# Antibody edits against the Pam3 plug protein

The target was a cyanophage baseplate Pam3 plug gp18 domain-containing protein from Pseudomonadota.

Target sequence: MQIIPLRPVPSQTVMATLADQLAQIDVYQKAYGLHLDLYVSNVLLLAGALCQDRNLIVRSRYIGFVGDLCFVDTQGTDDPTYEGLGIRFGLAYIEAGELANSQIS

Starting antibody Fv, numbered sequentially along each chain: VH: QITLKESGPTLVKPTQTLTLTCSFSGFSLSTLGVRVGWIRQPPGKALEWLALINRKDKKSHTTSLKTRLTISKDTSKNQVVLTMTNMDPVDTATYYCARLYQQGGQFNIRVDIWGQGTTVTVSS VL: ELVLTQPPSVSAAPGQKVTISCSGSSSNSVIDRVSWYQQLPGTAPKLLIYDNNKRPSGIPDRFSGSKSGTSATLGITGLQTGDEADYYCGTEKIIRNSLVFGGGTELTVL

Folding the sequences together gives this model.
């Protein structure tokens, strides 16, 4: 599991290399919840995904993406909000080997 | 000073329902990052996790015993209660109440405080 | 389902070093965020190591932890007769909000 560092701000873009995948992750707060866009090698793979605690973000939406993304409330079970990003709410990249074993599932 | 103490019957008959109460002090279940759970250990055997509960009443139970286990809390009394139905002699074990702590921003879990345990014998 | 496998027993003489392994149920099982617990005879378990290699306050530095992909290791140096105990590894299934313990390792100090 790799932690993707975020700041407690309403909108941000993070660049990360995730298992040799060049990812751009846009994280932004809306009235209905925190949302995420995922680009890999400048190609938009997922737009407007609702971020929920311990809920895999990519799943089967794009079969070519290796691994998955997941927000975790490190101090409870609440869905993430921007005020707690990088403090209470962490964004994790879950490697394919971790998805295959039951530690994550 | 943080303490947890298990209470309940030490002898039950097969098919009866076991109810164990964990009474704790020095912390509150309303604190972020705190969970309380139950772990058992049959005589001479390994630790087995049973159930967890947090401040928001989020519950989890070991899969093999899910239909037999109920966990509940009373935050105002600093108590967590485990109920296990249809007891069998193989359920003879020491039952521990434990505090789990997760510090903000960390993706790890630790059972940082254990009760002394209560031994429950299931015998006719 | 994740199963954590430990050797049933290990032994060493006082003053020596011993290691205890903890590995996932398959060669592809990545384990992480491992905790170690010491259970002295007739007592409740006690936390020794968390987050693979971190010691709680009051645990001496002769207890150490490490992780390598599919396995974790508890190291005990300067072995003492008081270290004779059962040792358990454990981790969380984060998404499932559940705990997994290893089968335990009996350490004998000869």
């Amino acid at each position: 599991m790799q932690i993707i560092p975020l700041r407690p701000v309403p909108s941000q873009t993070v660049m990360a290399t995730l298992a040799d995948q060049l990812a751009q992750i846009d994280v932004y707060q809306k009235a209905y919840g925190l949302h995420l866009d995922l680009y890999v090698s400048n190609v938009l793979l997922l737009a407007g995904a609702l971020c929920q605690d311990r809920n895999l973000i990519v799943r089967s939406r794009y079969i070519g993406f290796v691994g998955d993304l997941c927000f975790v409330d490190t101090q409870g079970t609440d869905d993430p909000t921007y005020e707690g990003l990088g403090i209470r709410f962490g964004l994790a990249y879950i490697e394919a080997g971790e998805l295959a074993n039951s530690q994550i599932s | 000073q943080i303490t947890l103490k298990e209470s309940g019957p030490t002898l039950v008959k097969p098919t009866q329902t076991l109810t164990l109460t964990c009474s704790f002090s020095g912390f509150s279940l309303s604190t972020l990052g705190v969970r309380v759970g139950w772990i058992r250990q049959p005589p001479g055997k390994a630790l087995e996790w049973l159930a967890l509960i947090n401040r928001k009443d989020k519950k989890s139970h070991t899969t093999s015993l899910k239909t037999r286990l109920t966990i509940s809390k009373d935050t105002s009394k600093n108590q967590v209660v485990l109920t296990m139905t249809n007891m069998d002699p193989v359920d003879t074990a020491t039952y521990y109440c434990a505090r789990l702590y997760q510090q903000g921003g960390q993706f790890n879990i630790r059972v940082d405080i254990w009760g002394q345990g209560t031994t429950v014998t299931v015998s006719s | 389902e994740l199963v954590l496998t430990q050797p049933p027993s290990v032994s060493a003489a006082p003053g020596q070093k011993v290691t205890i392994s903890c590995s996932g149920s398959s060669s592809n099982s990545v384990i992480d965020r491992v905790s170690w617990y010491q259970q002295l005879p007739g007592t409740a378990p006690k936390l020794l190591i968390y987050d693979n290699n971190k010691r709680p306050s009051g645990i001496p530095d002769r207890f150490s932890g490490s992780k390598s992909g599919t396995s974790a290791t508890l190291g005990i140096t300067g072995l003492q007769t008081g270290d004779e105990a059962d040792y358990y590894c454990g981790t969380e299934k984060i998404i499932r909000n559940s705990l997994v313990f290893g089968g335990g390792t009996e350490l004998t100090v000869l």

Every structure and binding change here came from a computational model, with nothing measured in the lab.

## The light-chain third loop and heavy-chain second loop

We began with light-chain K93H, in CDR-L3, where the lysine lay against target Q103. This design underperformed in silico, so the starting antibody remained the reference, our running best. The model could not place the variant reliably, leaving no new contacts to inspect. Perhaps a rigid, polar ring fitted less easily than the flexible lysine.

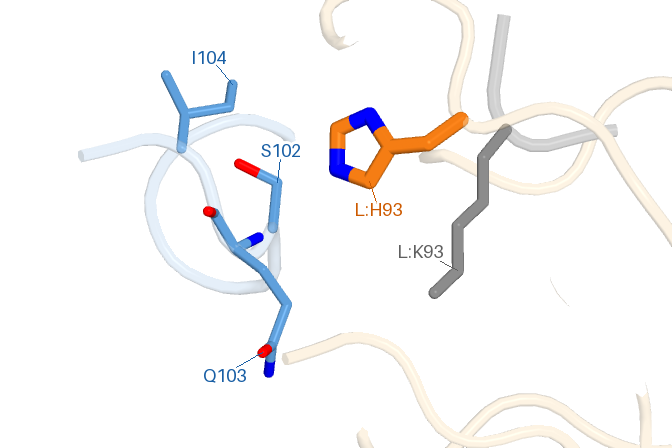
Light-chain K93H is shown with target S102, Q103 and I104, with the old side chain gray, the new one orange and the target's residues blue. These views use one predicted model apiece and draw its polar contacts as dashes; the text goes by what most predictions agree on, which may be fewer bonds.

Next came heavy-chain N54E, in CDR-H2, at an asparagine that only grazed target T77. Predicted affinity increased, and this design became the reference. The glutamate rested on T77 and formed a hydrogen bond with it, while nearby heavy-chain K56 gained packing against target D78. The longer side chain probably helped by bringing an acceptor within reach of the threonine.

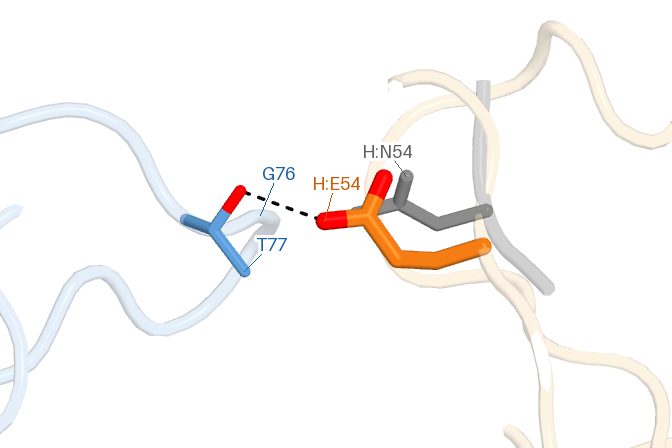
Heavy-chain N54E is shown beside target G76 and T77.

## The heavy-chain third loop and the loops around it

In CDR-H3, heavy-chain G104L+G105S replaced adjacent glycines. G104 had brushed target T74, Q75 and I87, while G105 had used its backbone to hydrogen-bond with T74 and with the backbone of I87. By the model, this design was far less likely to bind, and it was dropped. No dependable complex emerged. Glycine allows close approaches and unusual backbone angles, so a side chain at either position could have disturbed the loop.

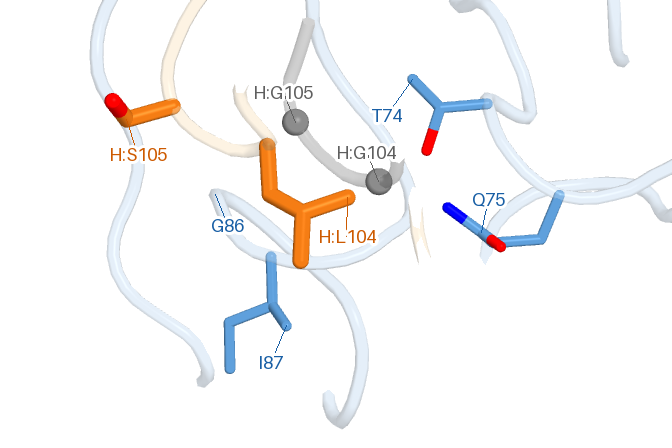
Heavy-chain G104L+G105S is shown with target T74, Q75, G86 and I87.

Heavy-chain G104L + light-chain I95L changed the same lightly engaged G104, along with a CDR-L3 isoleucine that sat against target R54 and C70. The pair was predicted to strengthen binding greatly, and both edits entered the reference. Heavy-chain L104 now lay across target Q75, I87 and R88, while light-chain L95 kept the old contacts and added target L56 and I104. Broader nonpolar packing apparently outweighed the loss of some heavy-chain contacts with target D78, including a salt bridge from R55. Neither leucine could be credited alone, but the result suggested that G105S had been the trouble in the previous design.

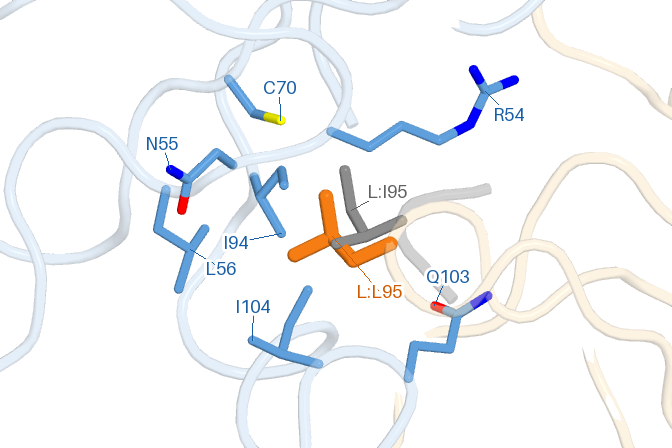
Light-chain I95L is shown among target residues including R54, L56, C70 and I104.

Light-chain S29T added a methyl group to a CDR-L1 serine at the fringe of target G97 and N101. Predicted affinity was about the same, and the reference stood. Threonine stayed just as peripheral, which probably explained the indifference. Elsewhere, heavy-chain R55 regained its salt bridge and light-chain L95 traded target I104 for S102, with no evident net benefit.

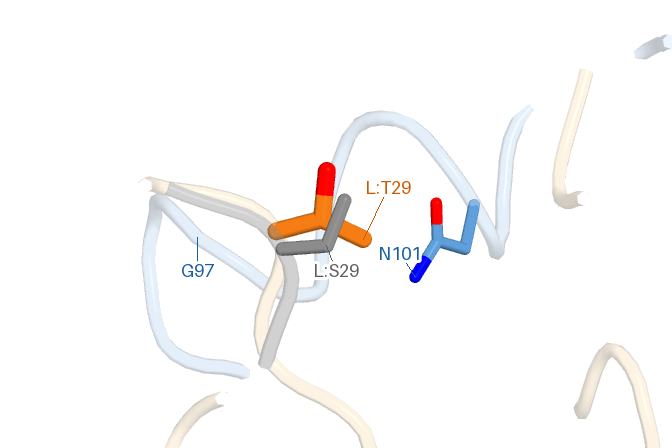
Light-chain S29T is shown near target G97 and N101.

Heavy-chain G33N + light-chain D32V edited the first loop of each chain. The glycine had shared a backbone-to-backbone hydrogen bond with target Q75, and the aspartate had scarcely reached target M1. The design underperformed heavily in silico and was set aside. Its placement on the target was uncertain. Crowding of the glycine's backbone bond was a plausible cause, although the valine could also have contributed.

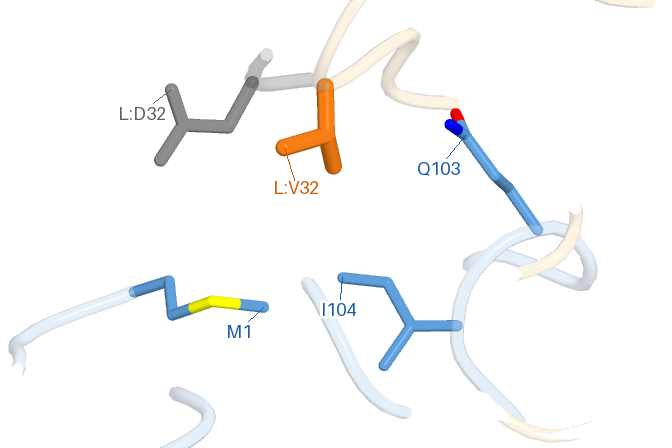
Light-chain D32V is shown with target M1, Q103 and I104.

Back in CDR-H3, heavy-chain F107E replaced a ring nestled among target M1, I3, V72, T74, G90 and A92. Predicted affinity decreased sharply, so phenylalanine stayed. The model settled on no trustworthy arrangement, but the chemistry suggested a reason. This patch was mostly nonpolar, and a carboxylate buried there would give up its water without finding a compensating charge.

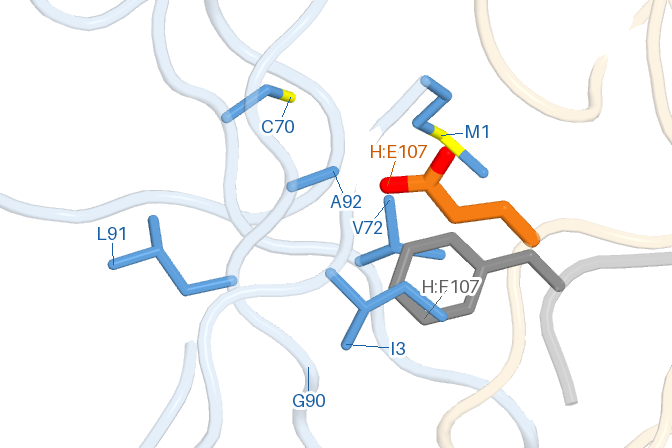
Heavy-chain F107E is laid onto the reference's pose, among target residues including M1, I3, V72, G90 and A92.

Heavy-chain K56H+G105Q changed the lysine that formed a salt bridge with target D78 and the glycine whose backbone bonded to target T74 and I87. These edits were predicted to diminish binding severely, and neither was kept. There was no reliable structure to separate their effects. Still, both designs that gave position 105 a side chain had fared very poorly, consistent with a need for glycine there.

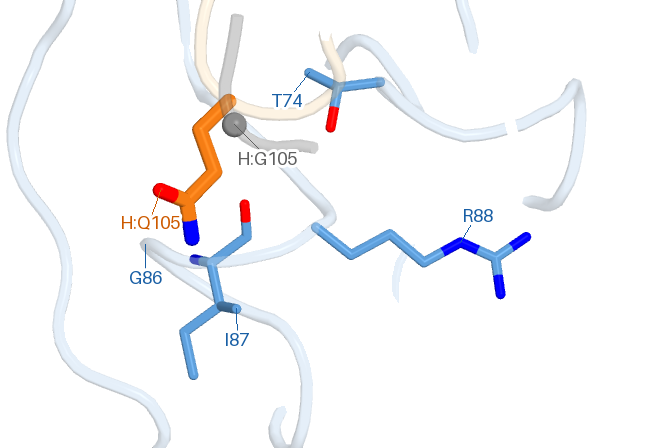
Heavy-chain G105Q is laid onto the reference's pose, beside target T74, G86, I87 and R88.

Heavy-chain L104R+F107I exchanged the leucine lying on target Q75, I87 and R88, and the ring in the patch around target I3 and V72. The design was less likely to bind, by the model, and the reference held. R104 retained Q75 and I87 but lost R88, possibly through repulsion between like charges. I107 reached only target M1 and I3, and light-chain L2 lost its contact with target N101. Thinner packing was the likely cost, though its division between the edits was unknown.

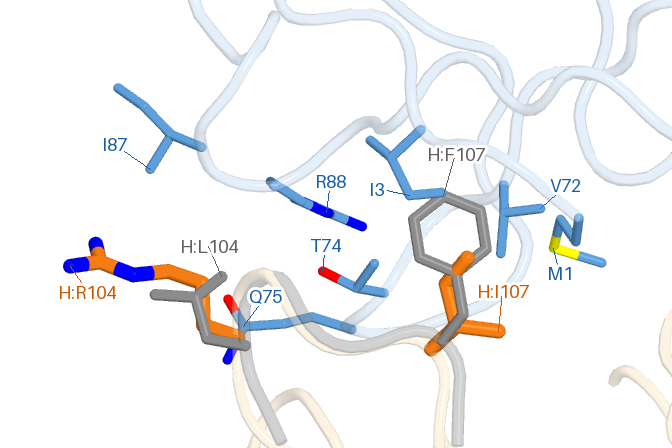
Heavy-chain L104R+F107I is shown with target M1, I3, V72, T74, Q75, I87 and R88.

## The light chain along the target's C-terminal end

Light-chain K93I returned to the lysine resting on target Q103. This design outperformed the reference in silico and took its place. Isoleucine settled against target S102, and its neighbors shifted too: light-chain L95 exchanged target I104 for S102, while light-chain R96 picked up both. Given the earlier histidine result, simply removing the charge seemed insufficient. A branched aliphatic side chain may have seated the whole loop better.

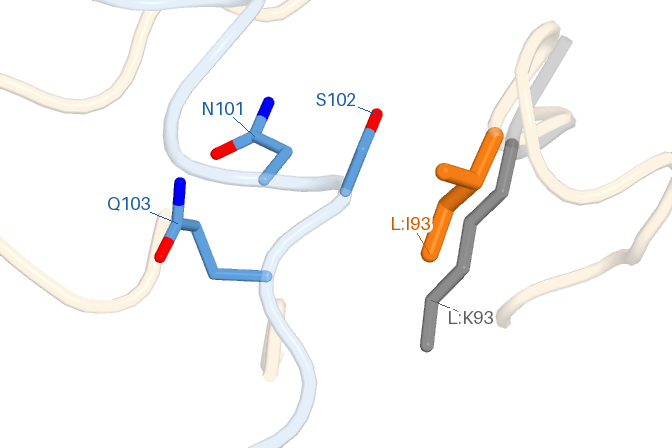
Light-chain K93I is shown beside target N101, S102 and Q103.

Light-chain V30I enlarged a CDR-L1 valine that contacted target G97 and E98 and made backbone hydrogen bonds to G97 and N101. Predicted binding hardly moved, so valine was retained. Isoleucine preserved those interactions and also reached target E95, while the heavy chain gained contacts with target T77 and D78. The additions brought no clear advantage, perhaps because the backbone bonds common to both residues mattered more.

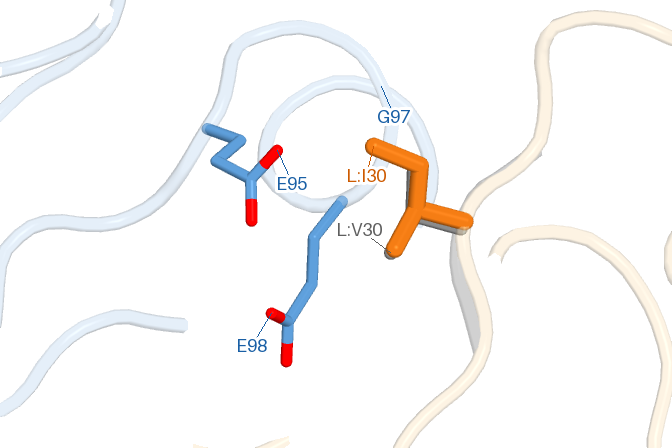
Light-chain V30I is shown with target E95, G97 and E98.

## The loops flanking the heavy-chain third loop

Heavy-chain E54I + light-chain N28W involved two lightly engaged residues. In the current reference the glutamate only skimmed target G76 and T77, and the asparagine just reached target G97. The pair was predicted to weaken binding greatly and was discarded. The model offered no convincing complex, and the sparse original contacts did not explain so large a drop. Either the loss of a polar group near T77 or the bulk of tryptophan might have been responsible.

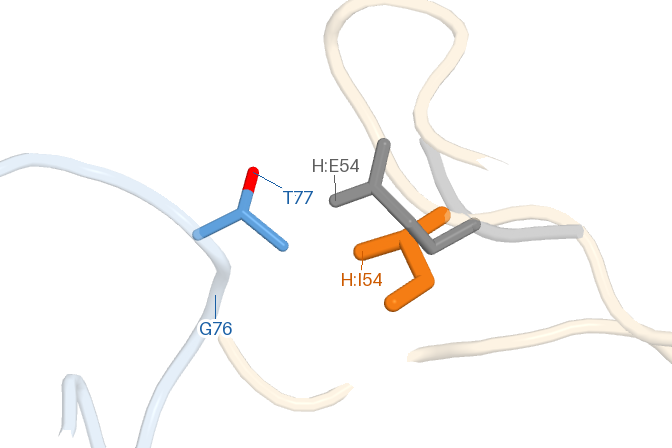
Heavy-chain E54I is shown beside target G76 and T77.

Heavy-chain L32A shortened a CDR-H1 leucine that leaned on target Q75. The design performed on a par with the reference in silico and was not adopted. Alanine still touched Q75, suggesting that the outer part of the leucine had contributed little.

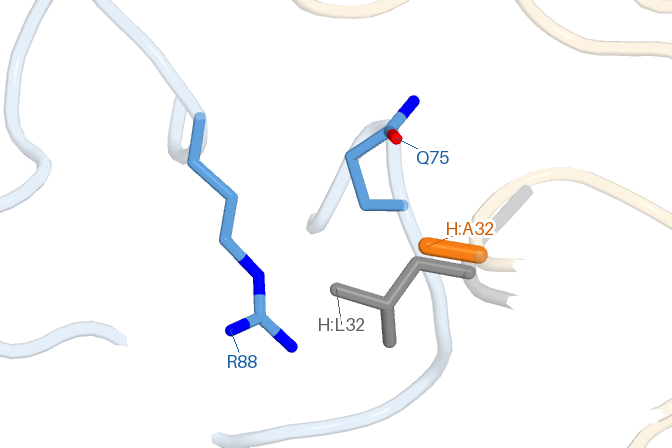
Heavy-chain L32A is shown with target Q75 and R88.

Heavy-chain L32S put a small polar residue in place of that same leucine against target Q75. Predicted affinity was essentially unchanged, and leucine remained. Serine also maintained the contact, so neither size nor hydrophobicity appeared important among the residues tried here.

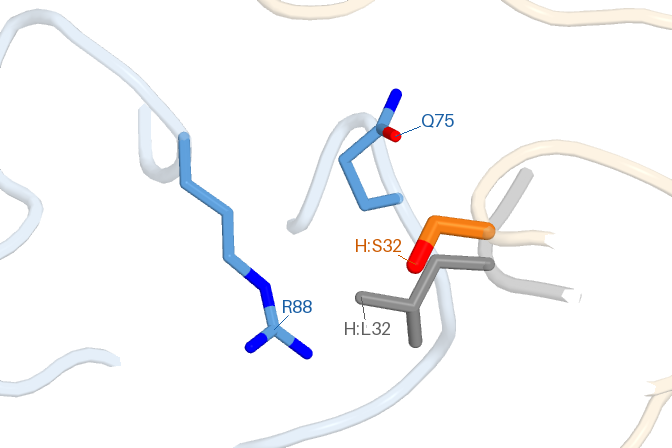
Heavy-chain L32S is shown near target Q75 and R88.

Heavy-chain K56S replaced the lysine paired with target D78. By the model, this design was about as likely to bind as the reference, which stayed in place. The salt bridge was gone, serine made only glancing contact with target T77, and heavy-chain Q102 lost a hydrogen bond to target R54. The bridge therefore looked dispensable, as can happen when water competes well for both charges. That also pointed toward G105Q as the main liability in heavy-chain K56H+G105Q, although histidine was never tested alone.

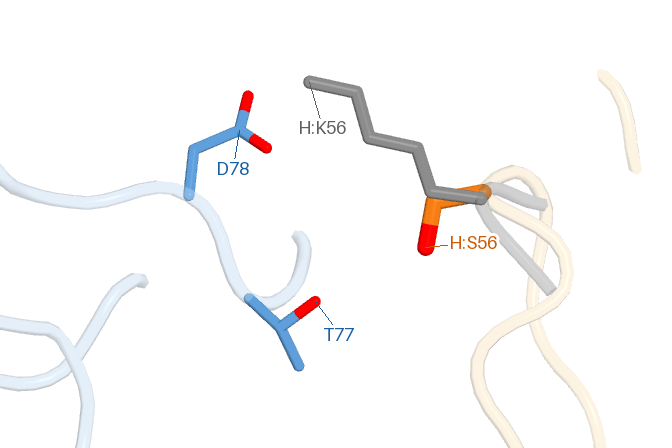
Heavy-chain K56S is shown beside target T77 and D78.

Light-chain I93V trimmed the isoleucine lying against target S102. The edit was predicted to leave binding much as it was, and isoleucine was carried forward. Valine held the same contact, supporting the idea that a branched, nonpolar side chain mattered more here than its exact length.

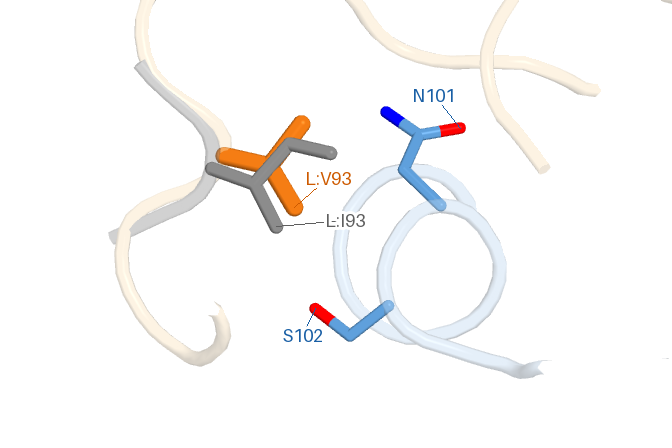
Light-chain I93V is shown with target N101 and S102.

Heavy-chain E54D + light-chain R33K altered the glutamate at the edge of target G76 and T77, and a CDR-L1 arginine that lay on target M1 and formed a salt bridge with target E98. Predicted affinity decreased steeply, and the reference was kept. Aspartate still grazed T77, but lysine found no stable partner. The hydrogen bonds from heavy-chain Q102 to target R54 and from light-chain V30 to target G97 also disappeared. Preserving charge had not been enough. Losing arginine's reach and flat guanidinium group seemed the likelier cause, though the shorter acid could not be excluded.

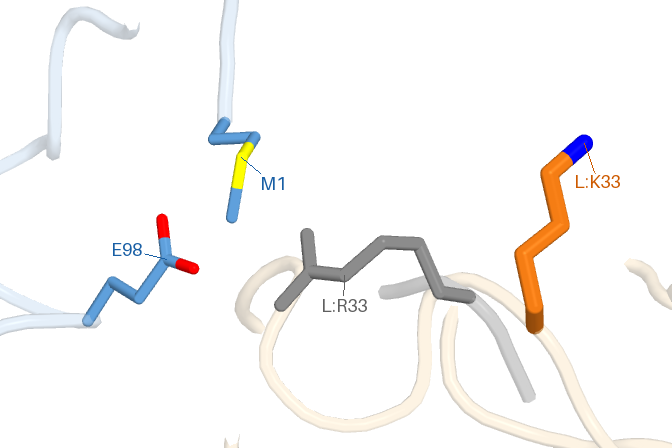
Light-chain R33K is shown with target M1 and E98.

## The interface as a whole

The best design overall carried heavy-chain N54E+G104L and light-chain K93I+I95L. It far outperformed the starting antibody in silico, and its interface was modelled with confidence.

Its sequence was: VH: QITLKESGPTLVKPTQTLTLTCSFSGFSLSTLGVRVGWIRQPPGKALEWLALIERKDKKSHTTSLKTRLTISKDTSKNQVVLTMTNMDPVDTATYYCARLYQQLGQFNIRVDIWGQGTTVTVSS VL: ELVLTQPPSVSAAPGQKVTISCSGSSSNSVIDRVSWYQQLPGTAPKLLIYDNNKRPSGIPDRFSGSKSGTSATLGITGLQTGDEADYYCGTEIILRNSLVFGGGTELTVL

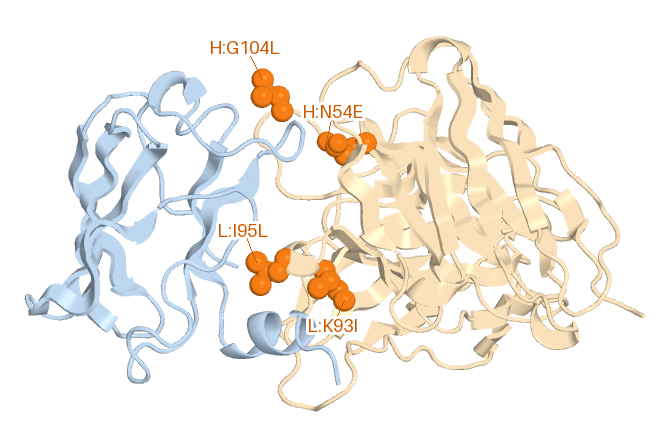
The whole final complex is shown with the target pale blue, the binder pale orange and the side chains that differ from the start as orange spheres.

So what did this target want from a binder? The predictions favored nonpolar packing from both third loops. In the heavy chain, that meant phenylalanine at 107 against target M1, I3 and V72, and leucine at 104 across target Q75, I87 and R88. In the light chain, it meant isoleucine or valine at 93 beside target S102, and leucine at 95 near target L56 and C70, with the benefit of the two leucines seen only jointly.

Around that packing, the favored designs had glutamate at heavy-chain 54 and kept the backbone hydrogen bonds of heavy-chain G33 and G105 and light-chain V30. They also kept light-chain R33 opposite target E98, although the case for this arginine and both glycines rested on paired edits. Heavy-chain 32 and 56 and light-chain 29 and 30 tolerated the single edits tried.

The predictions argued against charge at heavy-chain 107 and histidine at light-chain 93. More tentatively, they argued against a smaller side chain at heavy-chain 107, arginine at heavy-chain 104, side chains on the backbone-bonding glycines, and treating residues of the same charge as interchangeable.